A single tryptophan stood out at this site on a bacterial glutathione peroxidase, its broad indole ring accompanied by glycine-rich loops that offered a binder mostly backbone to hold. The binder was a helical miniprotein of 66 residues. Every structure here was modeled, and every effect on binding should be read as a prediction drawn from those models.

Target sequence: MKYVFGLITALTMVVSPIFAEKGAVVTTPLNYKTKTLDGKEVDLTSYKGKVVLVVNVASACGYTSQYKGMQNIYEKFNKDGFVVLGVPSNEFGGQEPGTNDEIAKFCKTNYGVTFPVLEKQMVKGANASPLYKHLTSKETNPKSSGDVKWNFTKFLLGKNGEILGRFESGVDLDDASLVGAVEAALKK

Starting binder sequence: QHHHSPEEEAYTIRILKSMIKYYLEQGLDSEEQKQMQLDVAMEKAREFDNEEIRQLAREMERLIRQ

In silico complex, binder last:
Amino acid sequence: MKYVFGLITALTMVVSPIFAEKGAVVTTPLNYKTKTLDGKEVDLTSYKGKVVLVVNVASACGYTSQYKGMQNIYEKFNKDGFVVLGVPSNEFGGQEPGTNDEIAKFCKTNYGVTFPVLEKQMVKGANASPLYKHLTSKETNPKSSGDVKWNFTKFLLGKNGEILGRFESGVDLDDASLVGAVEAALKK
Amino acid sequence: QHHHSPEEEAYTIRILKSMIKYYLEQGLDSEEQKQMQLDVAMEKAREFDNEEIRQLAREMERLIRQ
Repeated sequence: MKYVFGLITALTMVVSPIFAEKGAVVTTPLNYKTKTLDGKEVDLTSYKGKVVLVVNVASACGYTSQYKGMQNIYEKFNKDGFVVLGVPSNEFGGQEPGTNDEIAKFCKTNYGVTFPVLEKQMVKGANASPLYKHLTSKETNPKSSGDVKWNFTKFLLGKNGEILGRFESGVDLDDASLVGAVEAALKK
Repeated sequence: QHHHSPEEEAYTIRILKSMIKYYLEQGLDSEEQKQMQLDVAMEKAREFDNEEIRQLAREMERLIRQ
């Protein structure tokens, strides 16, 4: 009977659409376009599929030596689908007043940075960029919301752009909990 | 680090002026933050053989230790 094939096809189709639901994954901070320090446009959705560590940075901070750790962890895991994303901001201690060109030269000359660094932007308060509004809002990050408190605050994003964790400024990039979170995110 | 370009010196001066301006306008929330800012300023004064940098570092010290 030819109608038996129609029933089998209908059952297959019903199952597939239901499992494509995105109910648990609400939003991602990666739905945002910006520029790199050299003025090139970047669509942050291009980082979907990778584990992303987002770090607000400054050229003259007690934690600026963490640039070395950021470069080291980037080099260690980049081929496994990991990226570090640096975000310069002058909002903490006035320690990033430079132009994008001056910041780029600082990063290259002092730390040999090869991970992407975005144009300088606001990372706290009402004028925070869309990236940081999403990272810090209670609605989009209920587990670890709240304004960024200082330079070198880290947010870990999973391969679907979901926020996996937040690490405060004093947590260096060789910290076992941070490295373990990166490794776990990469194995998913 | 005995060899610094004029651009490095100018950038360092701008940073120290920005740090002082920030402190005067907003302050700092903790003694730990104050000490970190002072340590940064003093490190720049030791790293650069530049009188303006030394003067800015001393100004930062004076402000924080009031």

The binder's first helix lay along the target's loop from F92 to G98 and reached E102. Its second helix crossed A60, C61 and Y63 and, with the connecting loop, met the tryptophan, W150. Each variant was compared with the baseline, the best design up to that point. Mutated positions always belong to the binder.

The first mutation was S to R at position 18, in the first helix, where the serine hydrogen-bonded to the backbone of target G94 and rested on P97. For this variant, binding was expected to be far weaker than the baseline's. No reliable bound arrangement emerged, which suggested that arginine was too long for a place so near the target's main chain.

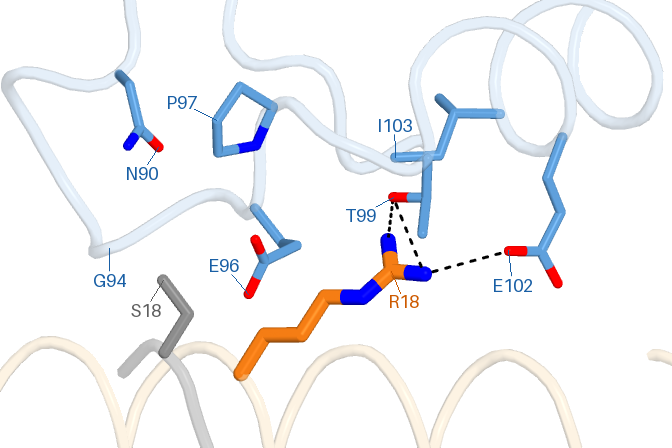
S to R at position 18 near target G94 and P97, with the old side chain gray, the new one orange and target residues blue. Each close-up shows one of several predicted models, with close polar atoms joined by dashes; the text counts only contacts that most of the models share.

In the second helix, V to Y at position 40 replaced a valine lying against target A60 and C61. The variant was predicted to bind less strongly. Tyrosine touched only A60, and although binder M36 picked up G62, binder Q37 lost its hold on Q95. The ring may have propped the helix away from the target.

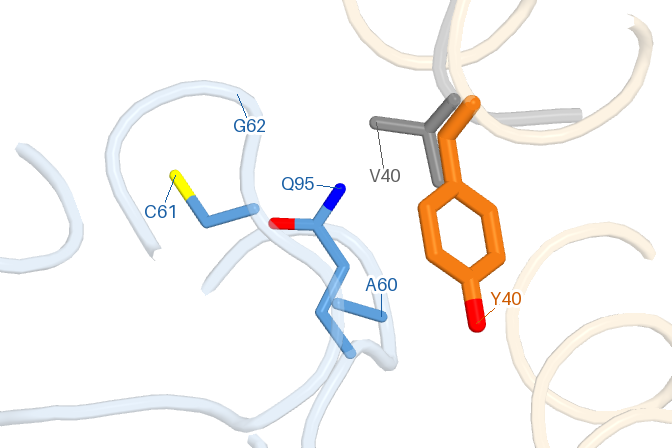
V to Y at position 40, beside target A60, C61 and Q95.

Y to H at position 22 altered a first-helix ring that covered target F92, G93 and G94. The mutation made little difference to predicted binding. Histidine kept the glycines, gave up F92 and hydrogen-bonded to the backbone of E91, perhaps an even exchange.

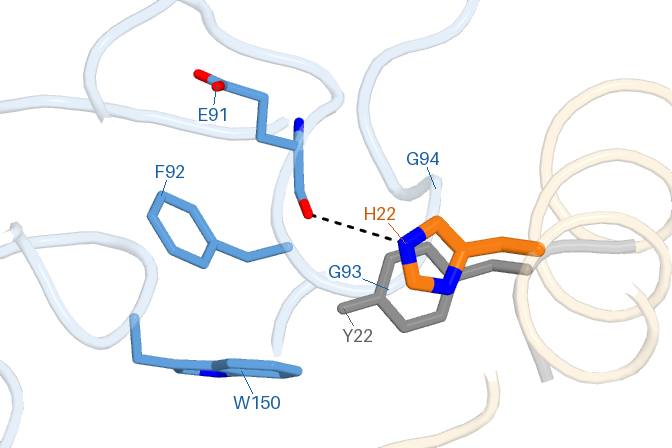
Y to H at position 22, with target residues E91 through G94.

Y to N at position 11 removed a first-helix tyrosine that hydrogen-bonded to target S59 and E96 and lay against S59, G98 and E102. Here binding was expected to be weaker than the baseline's. Asparagine made no lasting contact, being polar but apparently too short to reach.

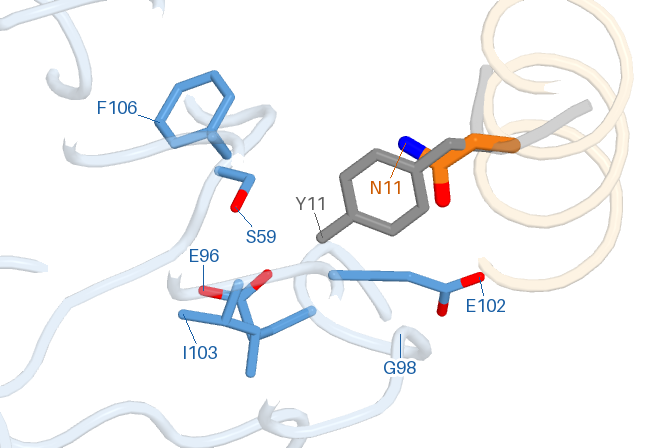
Y to N at position 11, near target S59, E96, G98 and E102.

One variant combined R to F at position 14 with L to E at position 28. The arginine, in the first helix, touched target P97 and formed a salt bridge with E102, while the loop leucine leaned on W150. This variant was predicted to bind less strongly. Phenylalanine kept P97 but could not pair with a charge, and glutamate left W150, which binder M36 now touched. Binder Y11 also lost S59 and E96. Either mutation could have been responsible.

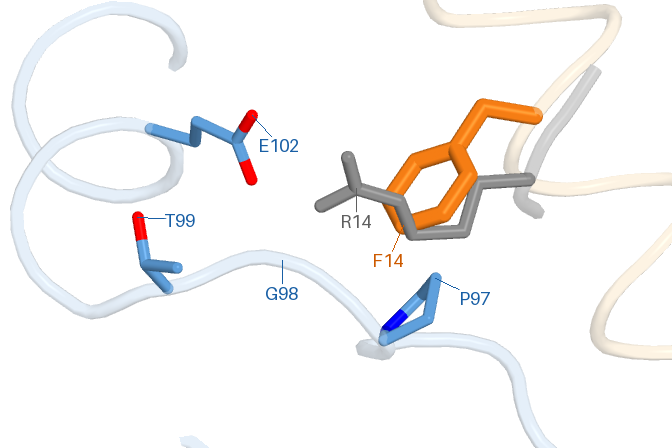
R to F at position 14, beside target P97 and E102.

Q to K at position 37 changed a second-helix glutamine that hydrogen-bonded to the backbone of target G93 and to Q95, against which it also lay. The mutation made modeled binding weaker. Lysine only grazed those residues, while binder Y22 lost F92 and binder L28 lost W150. A long, charged side chain seemed to unsettle this neighborhood.

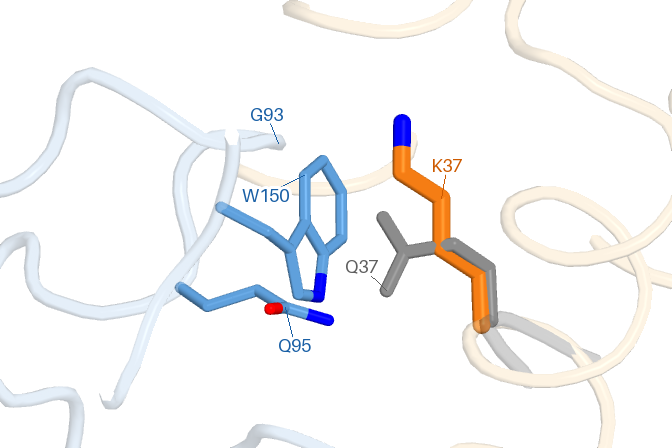
Q to K at position 37, among target G93, Q95 and W150.

Y to F at position 11 took away the hydroxyl of the tyrosine that bonded to target S59 and E96. Binding was expected to be stronger, and this variant became the baseline. The ring kept S59, G98 and E102 and added F106. Together with the asparagine result, this implied that the ring mattered more than the hydrogen bonds, which may not have repaid the cost of taking a hydroxyl out of water.

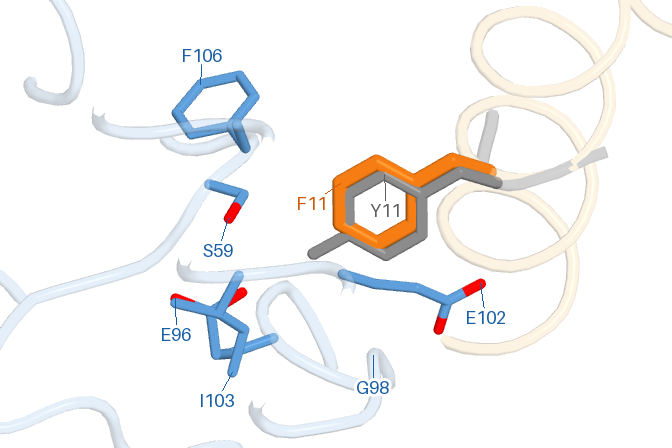
Y to F at position 11, with target S59, G98, E102 and F106.

With F11 in place, S to R at position 18 again replaced the serine that met target G94 and P97. The variant was predicted to bind much less strongly. As before, the model found no dependable placement for the binder, consistent with a lack of room.

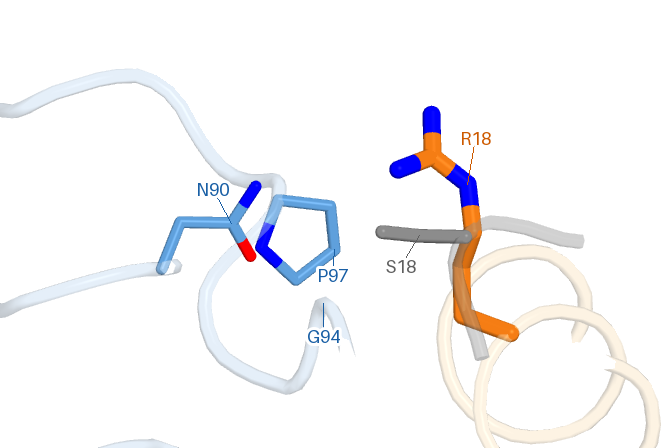
S to R at position 18, near target N90, G94 and P97.

Y to H at position 22 was also revisited. In this baseline the tyrosine bonded to the backbone of target E91 as well as covering F92, G93 and G94. The mutation left predicted binding about the same. Histidine retained only the glycines, so the earlier idea of an even exchange looked less likely than simple tolerance for any flat ring that covered them.

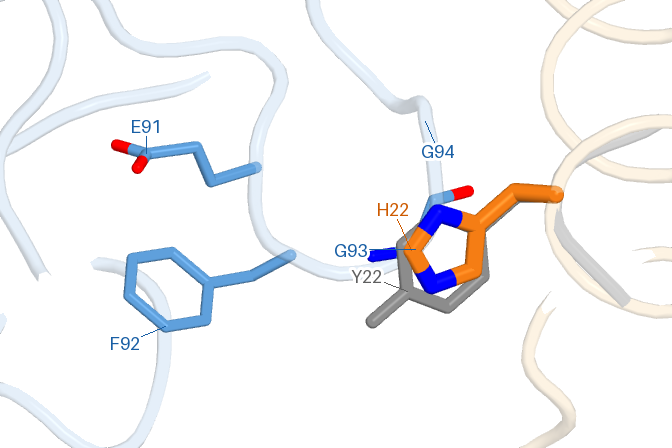
Y to H at position 22, over target F92, G93 and G94.

F to V at position 11 was paired with V to M at position 40. The phenylalanine had touched target S59, G98, E102 and F106, and the valine A60 and C61. For this pair, binding was expected to be far weaker than the baseline's. No convincing complex formed in the model. Losing the ring and lengthening residue 40 were both plausible causes, and their effects could not be separated.

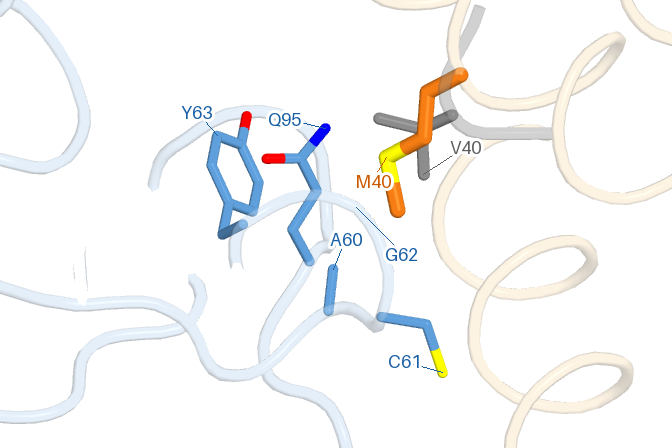
V to M at position 40, near target A60, C61 and G62.

M to A at position 36 shortened a second-helix methionine that now touched both target Y63 and W150. The variant was predicted to bind less strongly. Alanine held neither ring, suggesting that this position needed enough length to reach them.

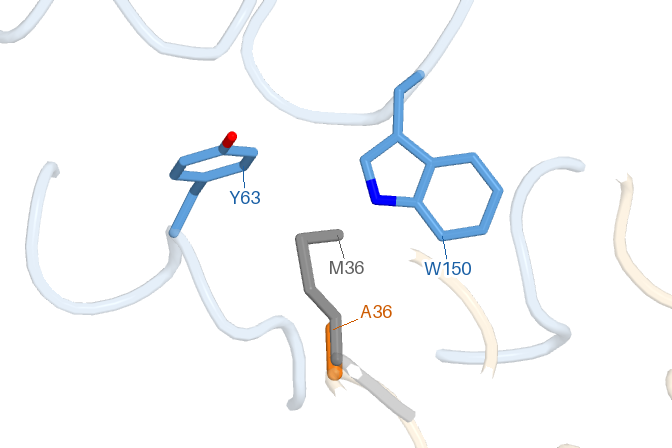
M to A at position 36, with target Y63 and W150.

Q to V at position 37 exchanged the glutamine bonded to target G93 and Q95 for a short, branched hydrocarbon. The mutation made predicted binding stronger and was carried forward. Valine gave up the hydrogen bonds and settled against W150. A compact side chain may have fitted this space better than either glutamine or lysine.

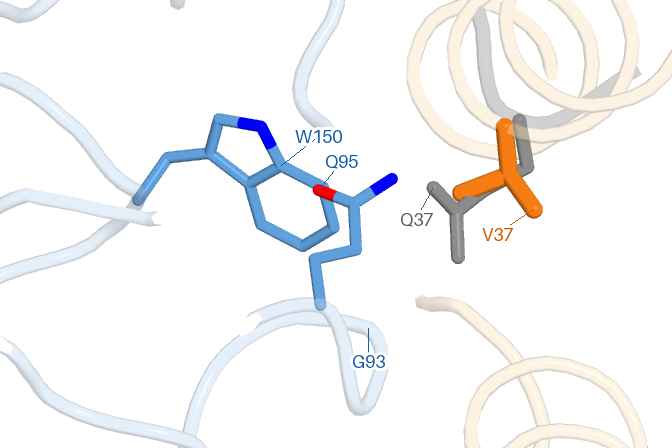
Q to V at position 37, among target G93, Q95 and W150.

V to L at position 37 and V to F at position 40 enlarged the valines that touched target W150 and the A60–C61 pair, respectively. Binding was expected to be much weaker than the baseline's. Leucine still reached W150, but phenylalanine met only A60, and binder Y22 lost its bond to the E91 backbone. The echo of tyrosine at position 40 pointed to crowding there, although leucine may have contributed.

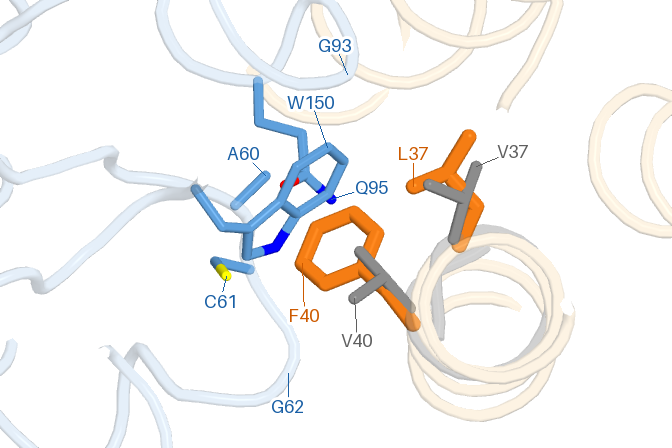
V to L at position 37 and V to F at position 40, near target A60, C61 and W150.

M to Q at position 36 came with V to G at position 40, changing the methionine on target Y63 and W150 and the valine on A60 and C61. The variant was predicted to bind more strongly, and it became the baseline. Glutamine kept both rings, touched G62 and hydrogen-bonded to the Y63 backbone, while its own backbone bonded to that of G62. Glycine merely brushed the loop. Elsewhere, binder E32 bonded to Y63, binder K44 bonded to the S59 backbone, and binder I15 reached Q95. Removing the valine may have let the helix approach closely enough for these bonds, but neither mutation was tested alone.

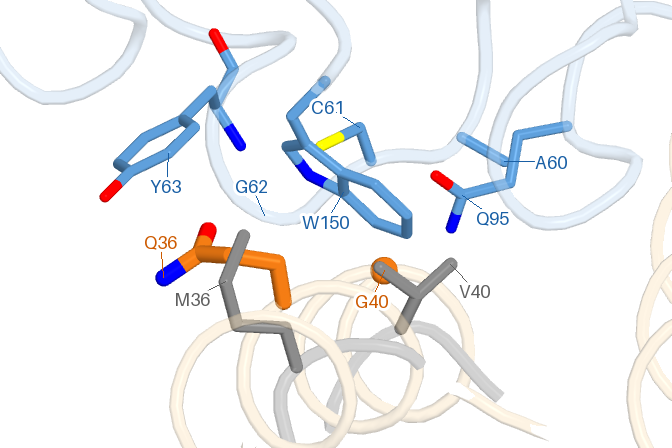
M to Q at position 36 and V to G at position 40, with target A60 through Y63 and W150.

V to T at position 37 put a hydroxyl in place of one methyl group of the valine on target W150. The mutation made modeled binding stronger and was kept. Threonine left W150 and hydrogen-bonded to Q95, and binder E32 now also lay against Y63. It seemed to unite valine's compact shape with a polar contact like the original glutamine's.

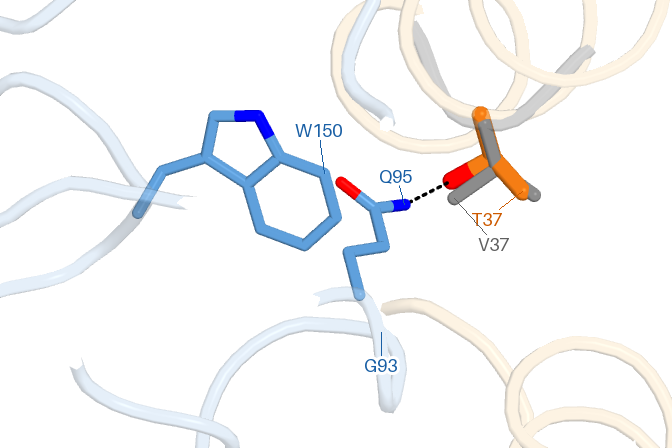
V to T at position 37, near target Q95 and W150.

R to K at position 14 changed the arginine that formed a salt bridge with target E102. Binding was expected to be on par with the baseline's, and arginine stayed. Lysine preserved the bridge and touched P97, while binder E32 no longer lay against the Y63 ring. Either positive group appeared to serve.

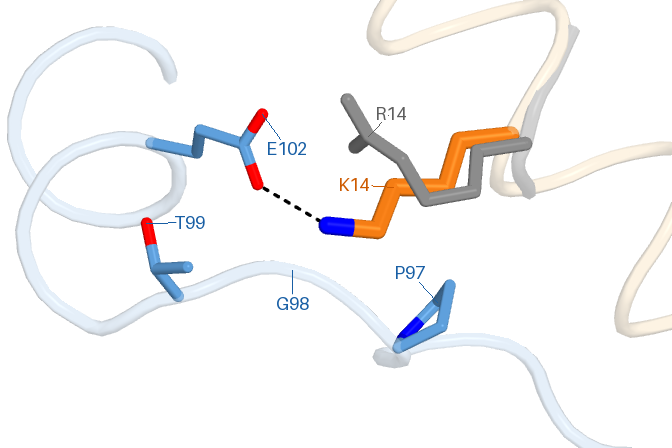
R to K at position 14, beside target P97 and E102.

The best design thus carried Y to F at position 11, M to Q at position 36, Q to T at position 37 and V to G at position 40. It was predicted to bind far more strongly than the starting design, with a confidently modeled interface.

Final binder sequence: QHHHSPEEEAFTIRILKSMIKYYLEQGLDSEEQKQQTLDGAMEKAREFDNEEIRQLAREMERLIRQ

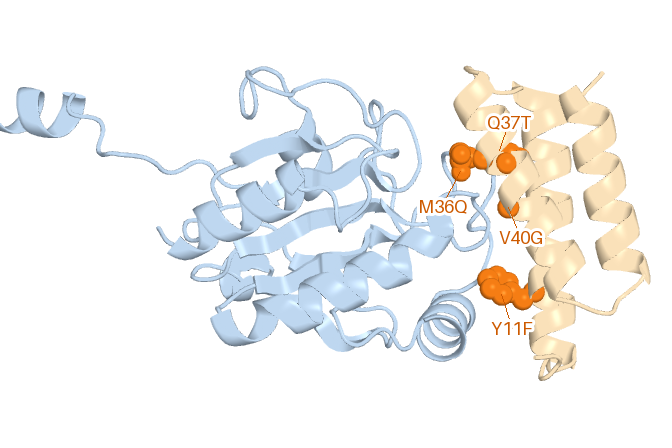
The whole final complex, with the target pale blue, the binder pale orange and side chains that differ from the start as orange spheres.

On the binder's first helix, the predictions favored a nonpolar aromatic ring at position 11, against target S59, G98, E102 and F106, and a small serine at 18, bonded to the G94 backbone. Either tyrosine or histidine at 22 could cover G93 and G94, and either arginine or lysine at 14 could pair with E102. Binder I15, M19, L28 and Q33 completed the contacts around Q95, P97 and W150, though none was varied alone.

On the second helix, they favored a side chain at 36 long enough to reach target Y63 and W150, best as glutamine together with glycine at 40, and a short, branched residue at 37, preferably threonine bonded to Q95. Binder E32 and K44 added hydrogen bonds on either side. The choices to avoid were arginine at 18, lysine at 37, bulky rings at 40 and short side chains at 11 or 36. Overall, the models favored reach where the target offered aromatic rings and small residues where its backbone came close.